Client: My target is an HMA domain-containing protein from Cytophagales.

Target: MDKQIKFKTNVKCGACVAGITPAMDNLKAKHWEVDLTSPDRILTVQGEIKPEEIKAALDRSGYKGESI

Starting antibody Fv, numbered sequentially along each chain: VH: QVQLLESGGKLVKPGGSLRLSCAASGFTGSSPGDIWIRQAPGKGLEWISYINSDGSYTIYADSLMGRFTISRDNAKNSLYLQMNSLRTEDTAVYYCARDDLYYNSNSSPSPYSMHWGQGTLVTVSS VL: DIVMTQSPLSLPVTPGEPASISCRSSQSDDDGDGVDELEWYLQKPGQSPQLLIYLASRRASGVPDRFSGSGSGTDFTLKISRVEAEDAGVYYCMQYDDLRMTFGGGTKVEIK

Here is the predicted structure of the unmutated complex.
């Protein structure tokens, strides 16, 4: 069963989503998305991905995130 | 080829209403949302409104004072701007714009662009 | 509200020479992590605007490498290493305020 993991992030705009996309795509998750309208800019990741891998992808792109 | 095409601009009298359309085609990637921006003759760019990809969230420039409504119809790949209580200062070319987050591996040097339509002219005059 | 101030307002340049355009924001929109949500646009005569630079320093798709962006916080610069005739037009900086966009007043680059 695929797990869903949520992160609070500082991803704030469409260009910011473009900034994280290469690293996020490399995770090979089933799905990922950022809700730019949420106060905490929630990143949702589906698939067998560990939280530390998601955090590393954000850090490598110049962004910050914390698992919820 | 991605394309955005605005339509509906015309001459209207002050106090009138007008609906602009923006047809999107050729987009294969995801986009966080769509934007309306205007440019009065001889002036700079002014952001008007944003709508997210499923239409559940909209925001507007405060200067519009609630007179405009952004909407979308994803089945038709179309974006709309309903303009009411038009004033002479609303005279402008109106552009729609969309982020292109599609990553093209065909030797493209960047995965990001912003696409703009060619604009549609709205003239508000007696 | 954020105010974006560009200088110069007009910039005559000779082809082959460098050009530099400044943009100052009244408020920083980064959160101290070094990510600046600053963009540069070019509007050539008779055309729609086109994105040149995003995140202060990254070139958008198809933008030649003679264009570069730099700066952080409230002070940003667009440089053209060797201006070409096709670079004429009005350059705008833009900063996000959340999902709102605030444009600078523009810098008109003219070829002498």
């Amino acid at each position: 069963m695929d797990k869903q993991i949520k992160f609070k992030t500082n991803v704030k705009c469409g260009a910011c989503v473009a900034g994280i996309t290469p690293a996020m795509d490399n995770l090979k998750a089933k799905h990922w998305e950022v809700d730019l309208t949420s106060p905490d800019r929630i990143l949702t990741v589906q698939g067998e991905i560990k939280p530390e891998e998601i955090k590393a992808a954000l850090d490598r792109s110049g962004y910050k995130g914390e698992s919820i | 080829q991605v394309q955005l095409l605005e339509s509906g601009g015309k001459l209207v009298k002050p106090g009138g209403s007008l609906r602009l359309s923006c047809a999107a085609s050729g987009f294969t990637g995801s986009s966080p949302g769509d934007i309306w921006i205007r440019q009065a003759p001889g002036k700079g760019l002014e952001w008007i409104s944003y709508i997210n990809s499923d239409g559940s969230y909209t925001i507007y420039a405060d200067s519009l004072m609630g007179r405009f409504t952004i909407s979308r119809d994803n089945a038709k790949n179309s974006l709309y701007l309903q303009m009411n209580s038009l004033r002479t200062e609303d005279t402008a070319v109106y552009y729609c714009a969309r982020d292109d987050l599609y990553y093209n591996s065909n030797s493209s040097p960047s995965p990001y662009s912003m696409h703009w339509g060619q604009g549609t002219l709205v003239t508000v005059s007696s | 509200d954020i105010v974006m101030t560009q200088s110069p307002l007009s910039l005559p340049v000779t082809p082959g020479e460098p050009a530099s355009i400044s943009c100052r924001s009244s408020q920083s929109d980064d959160d101290g992590d070094g990510v600046d949500e600053l963009e540069w646009y070019l509007q050539k005569p008779g055309q729609s605007p086109q994105l040149l630079i995003y995140l202060a320093s990254r070139r958008a798709s198809g933008v030649p490498d003679r264009f570069s962006g730099s700066g952080s916080g409230t002070d940003f610069t667009l440089k053209i290493s060797r201006v070409e005739a096709e670079d004429a037009g009005v350059y705008y900086c833009m900063q996000y305020d959340d999902l709102r966009m605030t444009f600078g007043g523009g810098t008109k680059v003219e070829i002498k």

Consultant: The structures and binding effects, however plausible, are computed rather than measured.

Client: What about VH L101→F + VL D33→E + VL E37→D + VL L99→R?

Consultant: I'll mark binder residues VH or VL; unmarked ones are the target's. VH L101 touches V17 and A18, VL D33 hydrogen-bonds to N10, VL E37 meets K12, C13 and C16, and VL L99 rests on L36. Predicted binding is weaker, with no reliable pose. Arginine may suit the nonpolar L36 poorly.

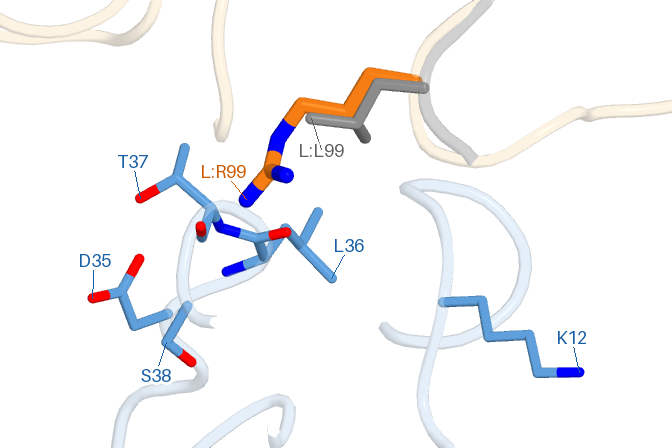
VL L99→R near L36 and T37, with the old side chain gray, the new one orange and target residues blue. Each close-up shows one of several predicted models, with close polar atoms joined by dashes; some don't hold up in repeat predictions, and the text doesn't count them.

Client: And VH S31→N + VH N106→D + VH S108→G + VH S110→N?

Consultant: None of these loop residues holds a steady target contact. The mutant ranks lower. Its placement is uncertain, and contacts don't explain the loss.

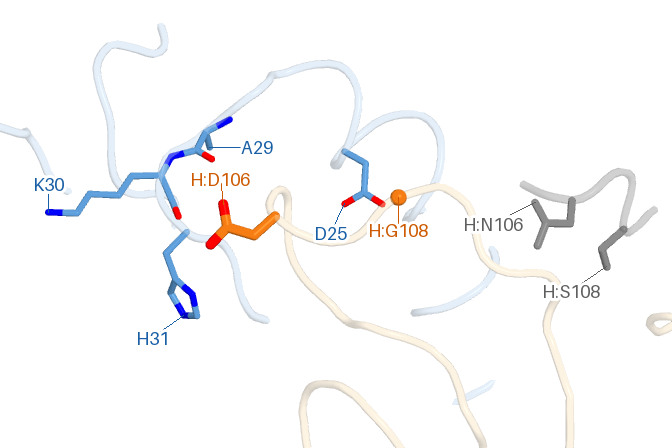
VH N106→D + VH S108→G, with D25, K30 and H31.

Client: VL D31→G + VL V35→I + VL E37→D + VL L55→I?

Consultant: VL D31 grazes K12, VL V35 touches Y63, VL E37 meets K12, C13 and C16, and VL L55 covers A15 and C16. The set is predicted to be harmless, but gains nothing, so the start remains the running best. The pose is unclear, though three swaps are conservative, which may explain the tolerance.

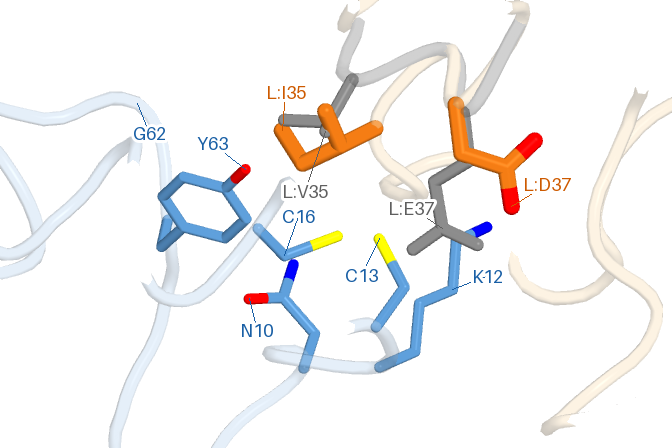
VL V35→I + VL E37→D near K12, C16 and Y63.

Client: What of VH P32→L + VH L101→D + VL D29→Q + VL D98→Q?

Consultant: VH P32 touches L36, and VH L101 touches V17 and A18. VL D29 makes a backbone hydrogen bond with K12, and VL D98 a salt bridge with R41. This is a poorer predicted binder, without a dependable pose. Losing that charge pair, or putting acid against a nonpolar helix surface, could be responsible.

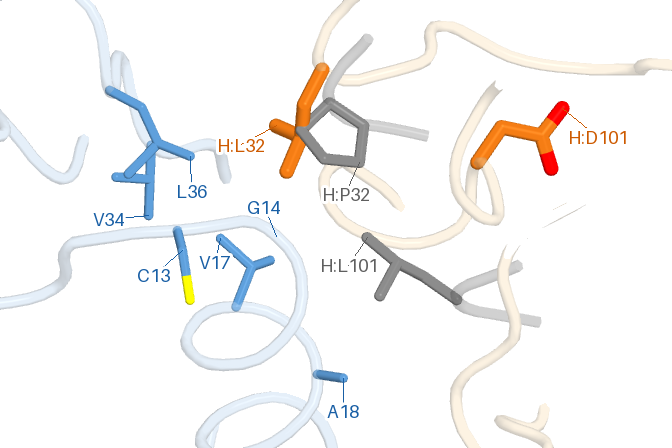
VH P32→L + VH L101→D beside V17, A18 and L36.

Client: VH P32→Y + VH Y103→I + VL G32→W + VL E37→N?

Consultant: VH P32 rests on L36 and VL E37 on K12, C13 and C16; the other two lack steady contacts. Predicted binding is much stronger, and this becomes the running best.

In CDR-L1, VL W32 spreads across K8, T9, N10, K64, G65 and E66, with a backbone hydrogen bond to N10, while VL D33 gains one to K12. In CDR-H1, VH Y32 reaches V17 as well as L36, though VH L101 loses V17. VL N37 touches only lightly, and VH I103 has no steady partner. The broad aromatic surfaces probably help, but no mutation is isolated.

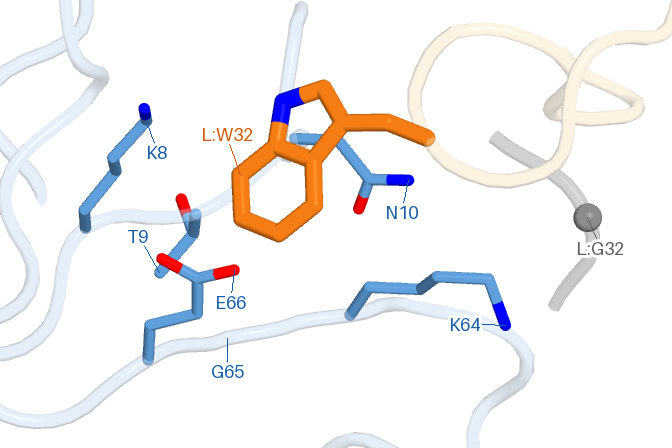
VL G32→W against K8, T9, N10, K64, G65 and E66.

Client: On that background, VH Y57→H + VH S108→G + VL G34→M + VL Y96→W?

Consultant: VH Y57 touches T37 and VL Y96 touches C13; the others have no lasting contact. The mutant ranks higher, and all four mutations join the running best. Both new rings keep those partners, VL M34 brushes N10, and VL V35 gains N10, while VH G108 stays uninvolved. A snugger fit around N10 and C13 may contribute.

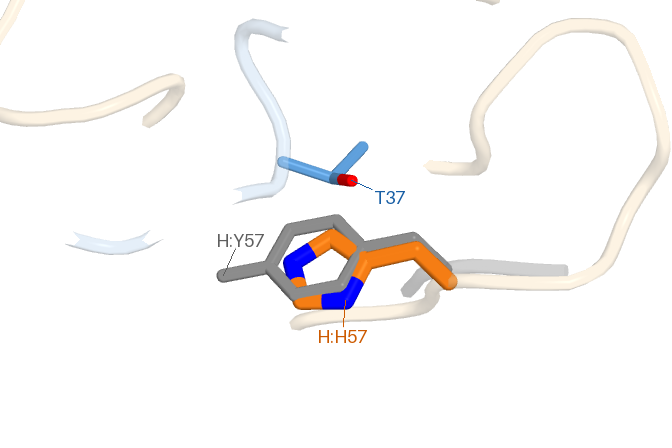
VH Y57→H beside T37.

Client: VH S110→W + VL D31→S + VL V35→L + VL D98→K?

Consultant: VH S110 has no steady partner, and VL D31 skims N10 and K64. VL V35 lies against N10, K12 and Y63, and VL D98 pairs with R41. These changes are predicted to be very harmful. No trustworthy pose emerges, but lysine facing R41 could turn attraction into repulsion.

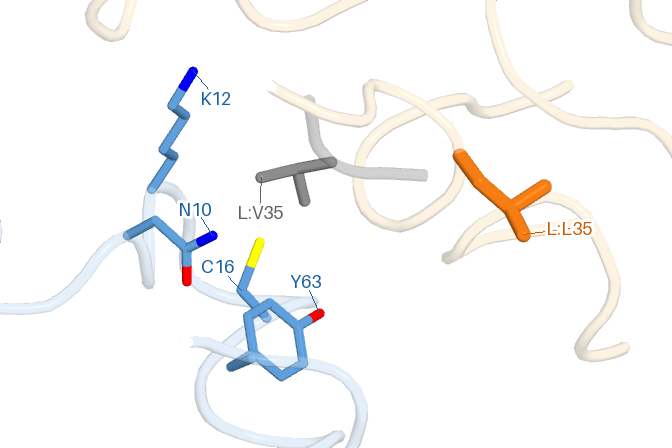
VL V35→L among N10, K12 and Y63.

Client: How about VH I103→M + VH S105→D + VH N106→T + VL D98→E?

Consultant: Among these CDR-H3 residues, only VH I103 even grazes the target, at V17. VL D98 holds R41. Predicted binding is far weaker, and the pose is unresolved. Glutamate keeps the charge, so either its extra length or the CDR-H3 changes may matter.

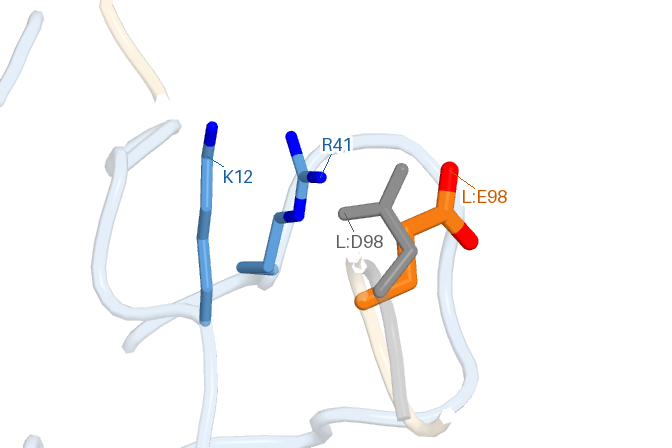
VL D98→E near K12 and R41.

Client: VH Y32→T + VH Y112→W + VL D31→K + VL W32→F?

Consultant: In the running best, VH Y32 contacts G14, V17 and L36 and hydrogen-bonds to the V34 backbone. VH Y112 covers G14, A15 and A18, VL D31 skims N10 and K64, and VL W32 spans K8–N10 and K64–E66. The mutant ranks lower.

The pose shifts, with VH T32 keeping only L36, VH W112 losing A18 and VL K31 just brushing K64. VL F32 retains all of tryptophan's partners, so the thinner VH contacts seem the likelier cause.

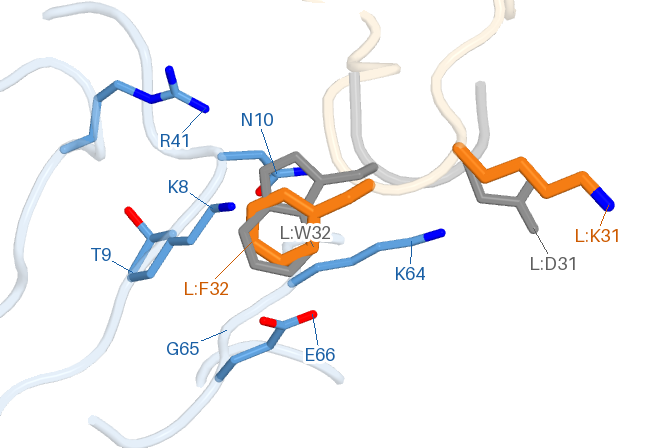
VL W32→F + VL D31→K near N10, K64 and E66.

Client: VH Y32→E + VL D33→G + VL D98→R + VL L99→F?

Consultant: VH Y32 bridges G14, V17, V34 and L36, VL D33 bonds to K12 through backbone, VL D98 pairs with R41, and VL L99 touches L36. The result is a much poorer predicted binder. Its pose is uncertain, but acid in a nonpolar patch and arginine opposite R41 both look unfavorable.

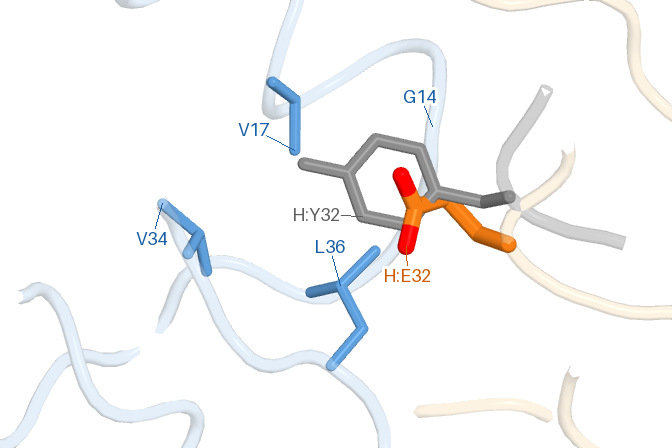
VH Y32→E amid G14, V17, V34 and L36.

Client: VL D31→Q + VL V35→Q + VL L55→I + VL W96→F?

Consultant: Their respective partners are N10 and K64, lightly; N10, K12 and Y63; A15; and C13. This mutant ranks far lower. Local contacts largely survive, VL Q35 adds a hydrogen bond to the N10 backbone, and VH S105 reaches the target's W32. Yet VH Y32 loses G14, V17 and L36, suggesting that VL changes can unseat VH.

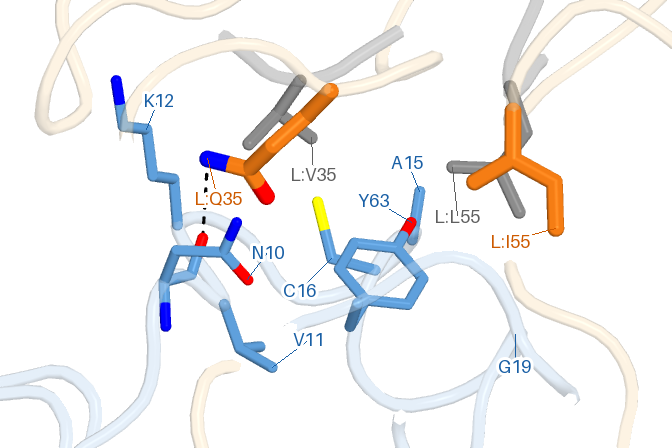
VL V35→Q + VL L55→I near N10, A15 and Y63.

Client: VH N104→G + VH Y112→R + VL L55→F + VL R58→V?

Consultant: VH N104 lacks steady contact. The rest face the target's helix: VH Y112 at G14, A15 and A18, VL L55 at A15, and VL R58 faintly at A18 and G19. Predicted binding is much weaker, with no settled pose. Those small residues offer a shallow, uncharged surface that may suit tyrosine better than arginine.

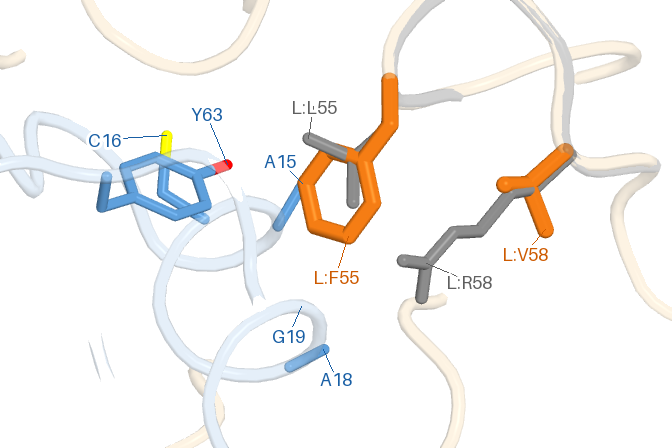
VL L55→F + VL R58→V beside A15, A18 and G19.

Client: VH S105→N + VH S110→R + VL L55→M + VL D98→N?

Consultant: Neither serine has a steady partner; VL L55 touches A15 and VL D98 pairs with R41. The combination is predicted to be strongly harmful. VH N105 bonds to the target's H31 and W32, VL M55 adds Y63, and VL N98 hydrogen-bonds to K12 and R41. However, the salt bridge is gone, and VH Y32 again loses G14, V17 and L36. The added bonds apparently cannot compensate.

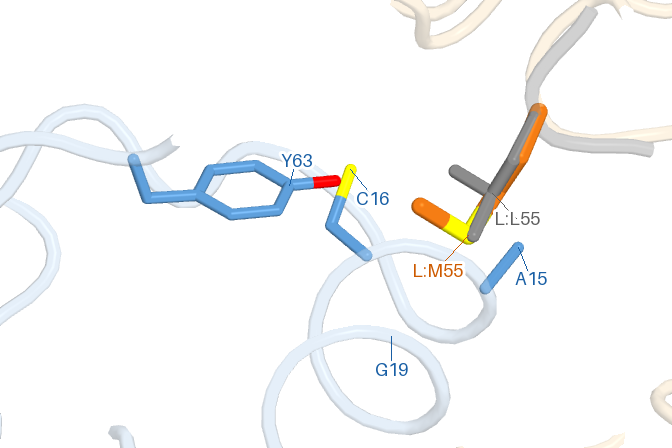
VL L55→M near A15 and Y63.

Client: VH I103→W + VL N37→V + VL Y54→W + VL W96→Q?

Consultant: VH I103 grazes V17, and the framework's VL Y54 grazes A15. VL N37 touches C16, and VL W96 touches C13. The mutant ranks much lower. Both cysteine contacts persist, VH W103 brushes T21, VL W54 covers A15 and A18, and VL D97 gains a salt bridge with K12, while VL V35 loses N10. Contacts hardly explain the drop, though glutamine may cover C13 less well than a ring.

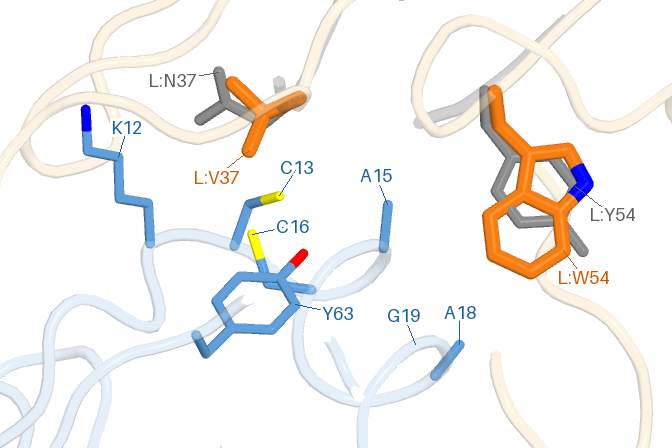
VL N37→V + VL Y54→W near A15, C16 and A18.

Client: VH S105→F + VL D31→Y + VL D33→W + VL V35→S?

Consultant: VH S105 has no lasting contact, VL D31 skims N10 and K64, VL D33 bonds to K12 through backbone, and VL V35 meets N10, K12 and Y63. Predicted binding is far weaker. No convincing pose appears; extra rings might crowd CDR-L1, and serine offers less packing surface than valine.

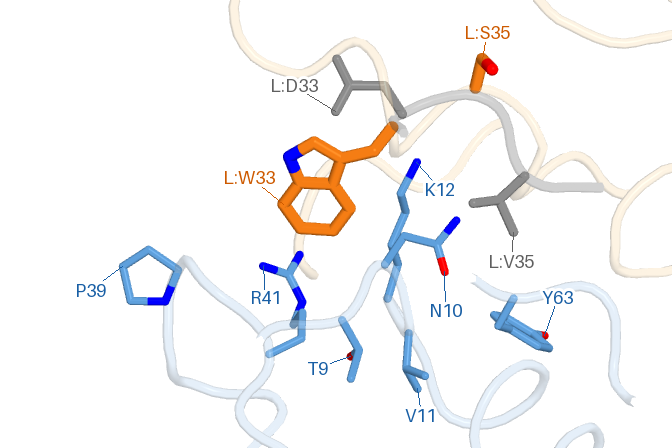
VL D33→W + VL V35→S near N10, K12 and Y63.

Client: Which design comes out best?

Consultant: The one carrying VH P32→Y + VH Y57→H + VH Y103→I + VH S108→G + VL G32→W + VL G34→M + VL E37→N + VL Y96→W. It ranks far above the start, with moderate confidence in its predicted interface.

Its sequence: VH: QVQLLESGGKLVKPGGSLRLSCAASGFTGSSYGDIWIRQAPGKGLEWISYINSDGSHTIYADSLMGRFTISRDNAKNSLYLQMNSLRTEDTAVYYCARDDLYINSNSGPSPYSMHWGQGTLVTVSS VL: DIVMTQSPLSLPVTPGEPASISCRSSQSDDDWDMVDNLEWYLQKPGQSPQLLIYLASRRASGVPDRFSGSGSGTDFTLKISRVEAEDAGVYYCMQWDDLRMTFGGGTKVEIK

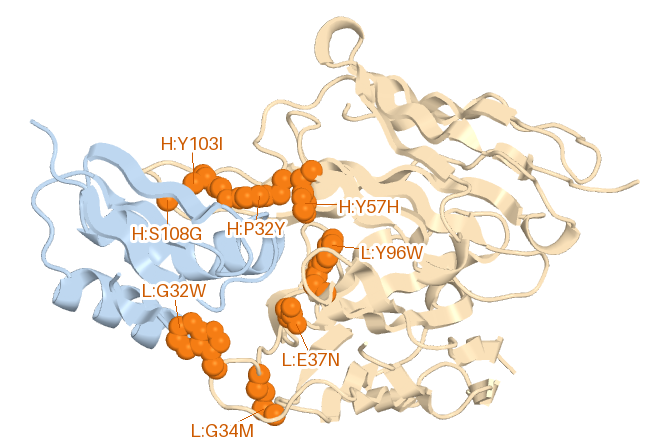
The final complex, with the target pale blue, the binder pale orange and changed side chains as orange spheres.

Client: So what does this target want?

Consultant: The predictions favor a broad aromatic at VL 32 across K8–N10 and K64–E66, and tyrosine at VH 32 against G14, V17, V34 and L36. They also favor tyrosine at VH 112 on the helix, tryptophan at VL 96 on C13, and aspartate at VL 98 opposite R41. Supporting these are a compact hydrophobe at VL 35, leucines at VL 55 and VL 99, and VH N52 and VH H57 beside T37.

Mutations come in groups, so individual preferences remain inferences. Still, the predictions argue against charges on the nonpolar patches, positive residues facing R41, and extra hydrogen bonds gained at the expense of VH Y32's packing.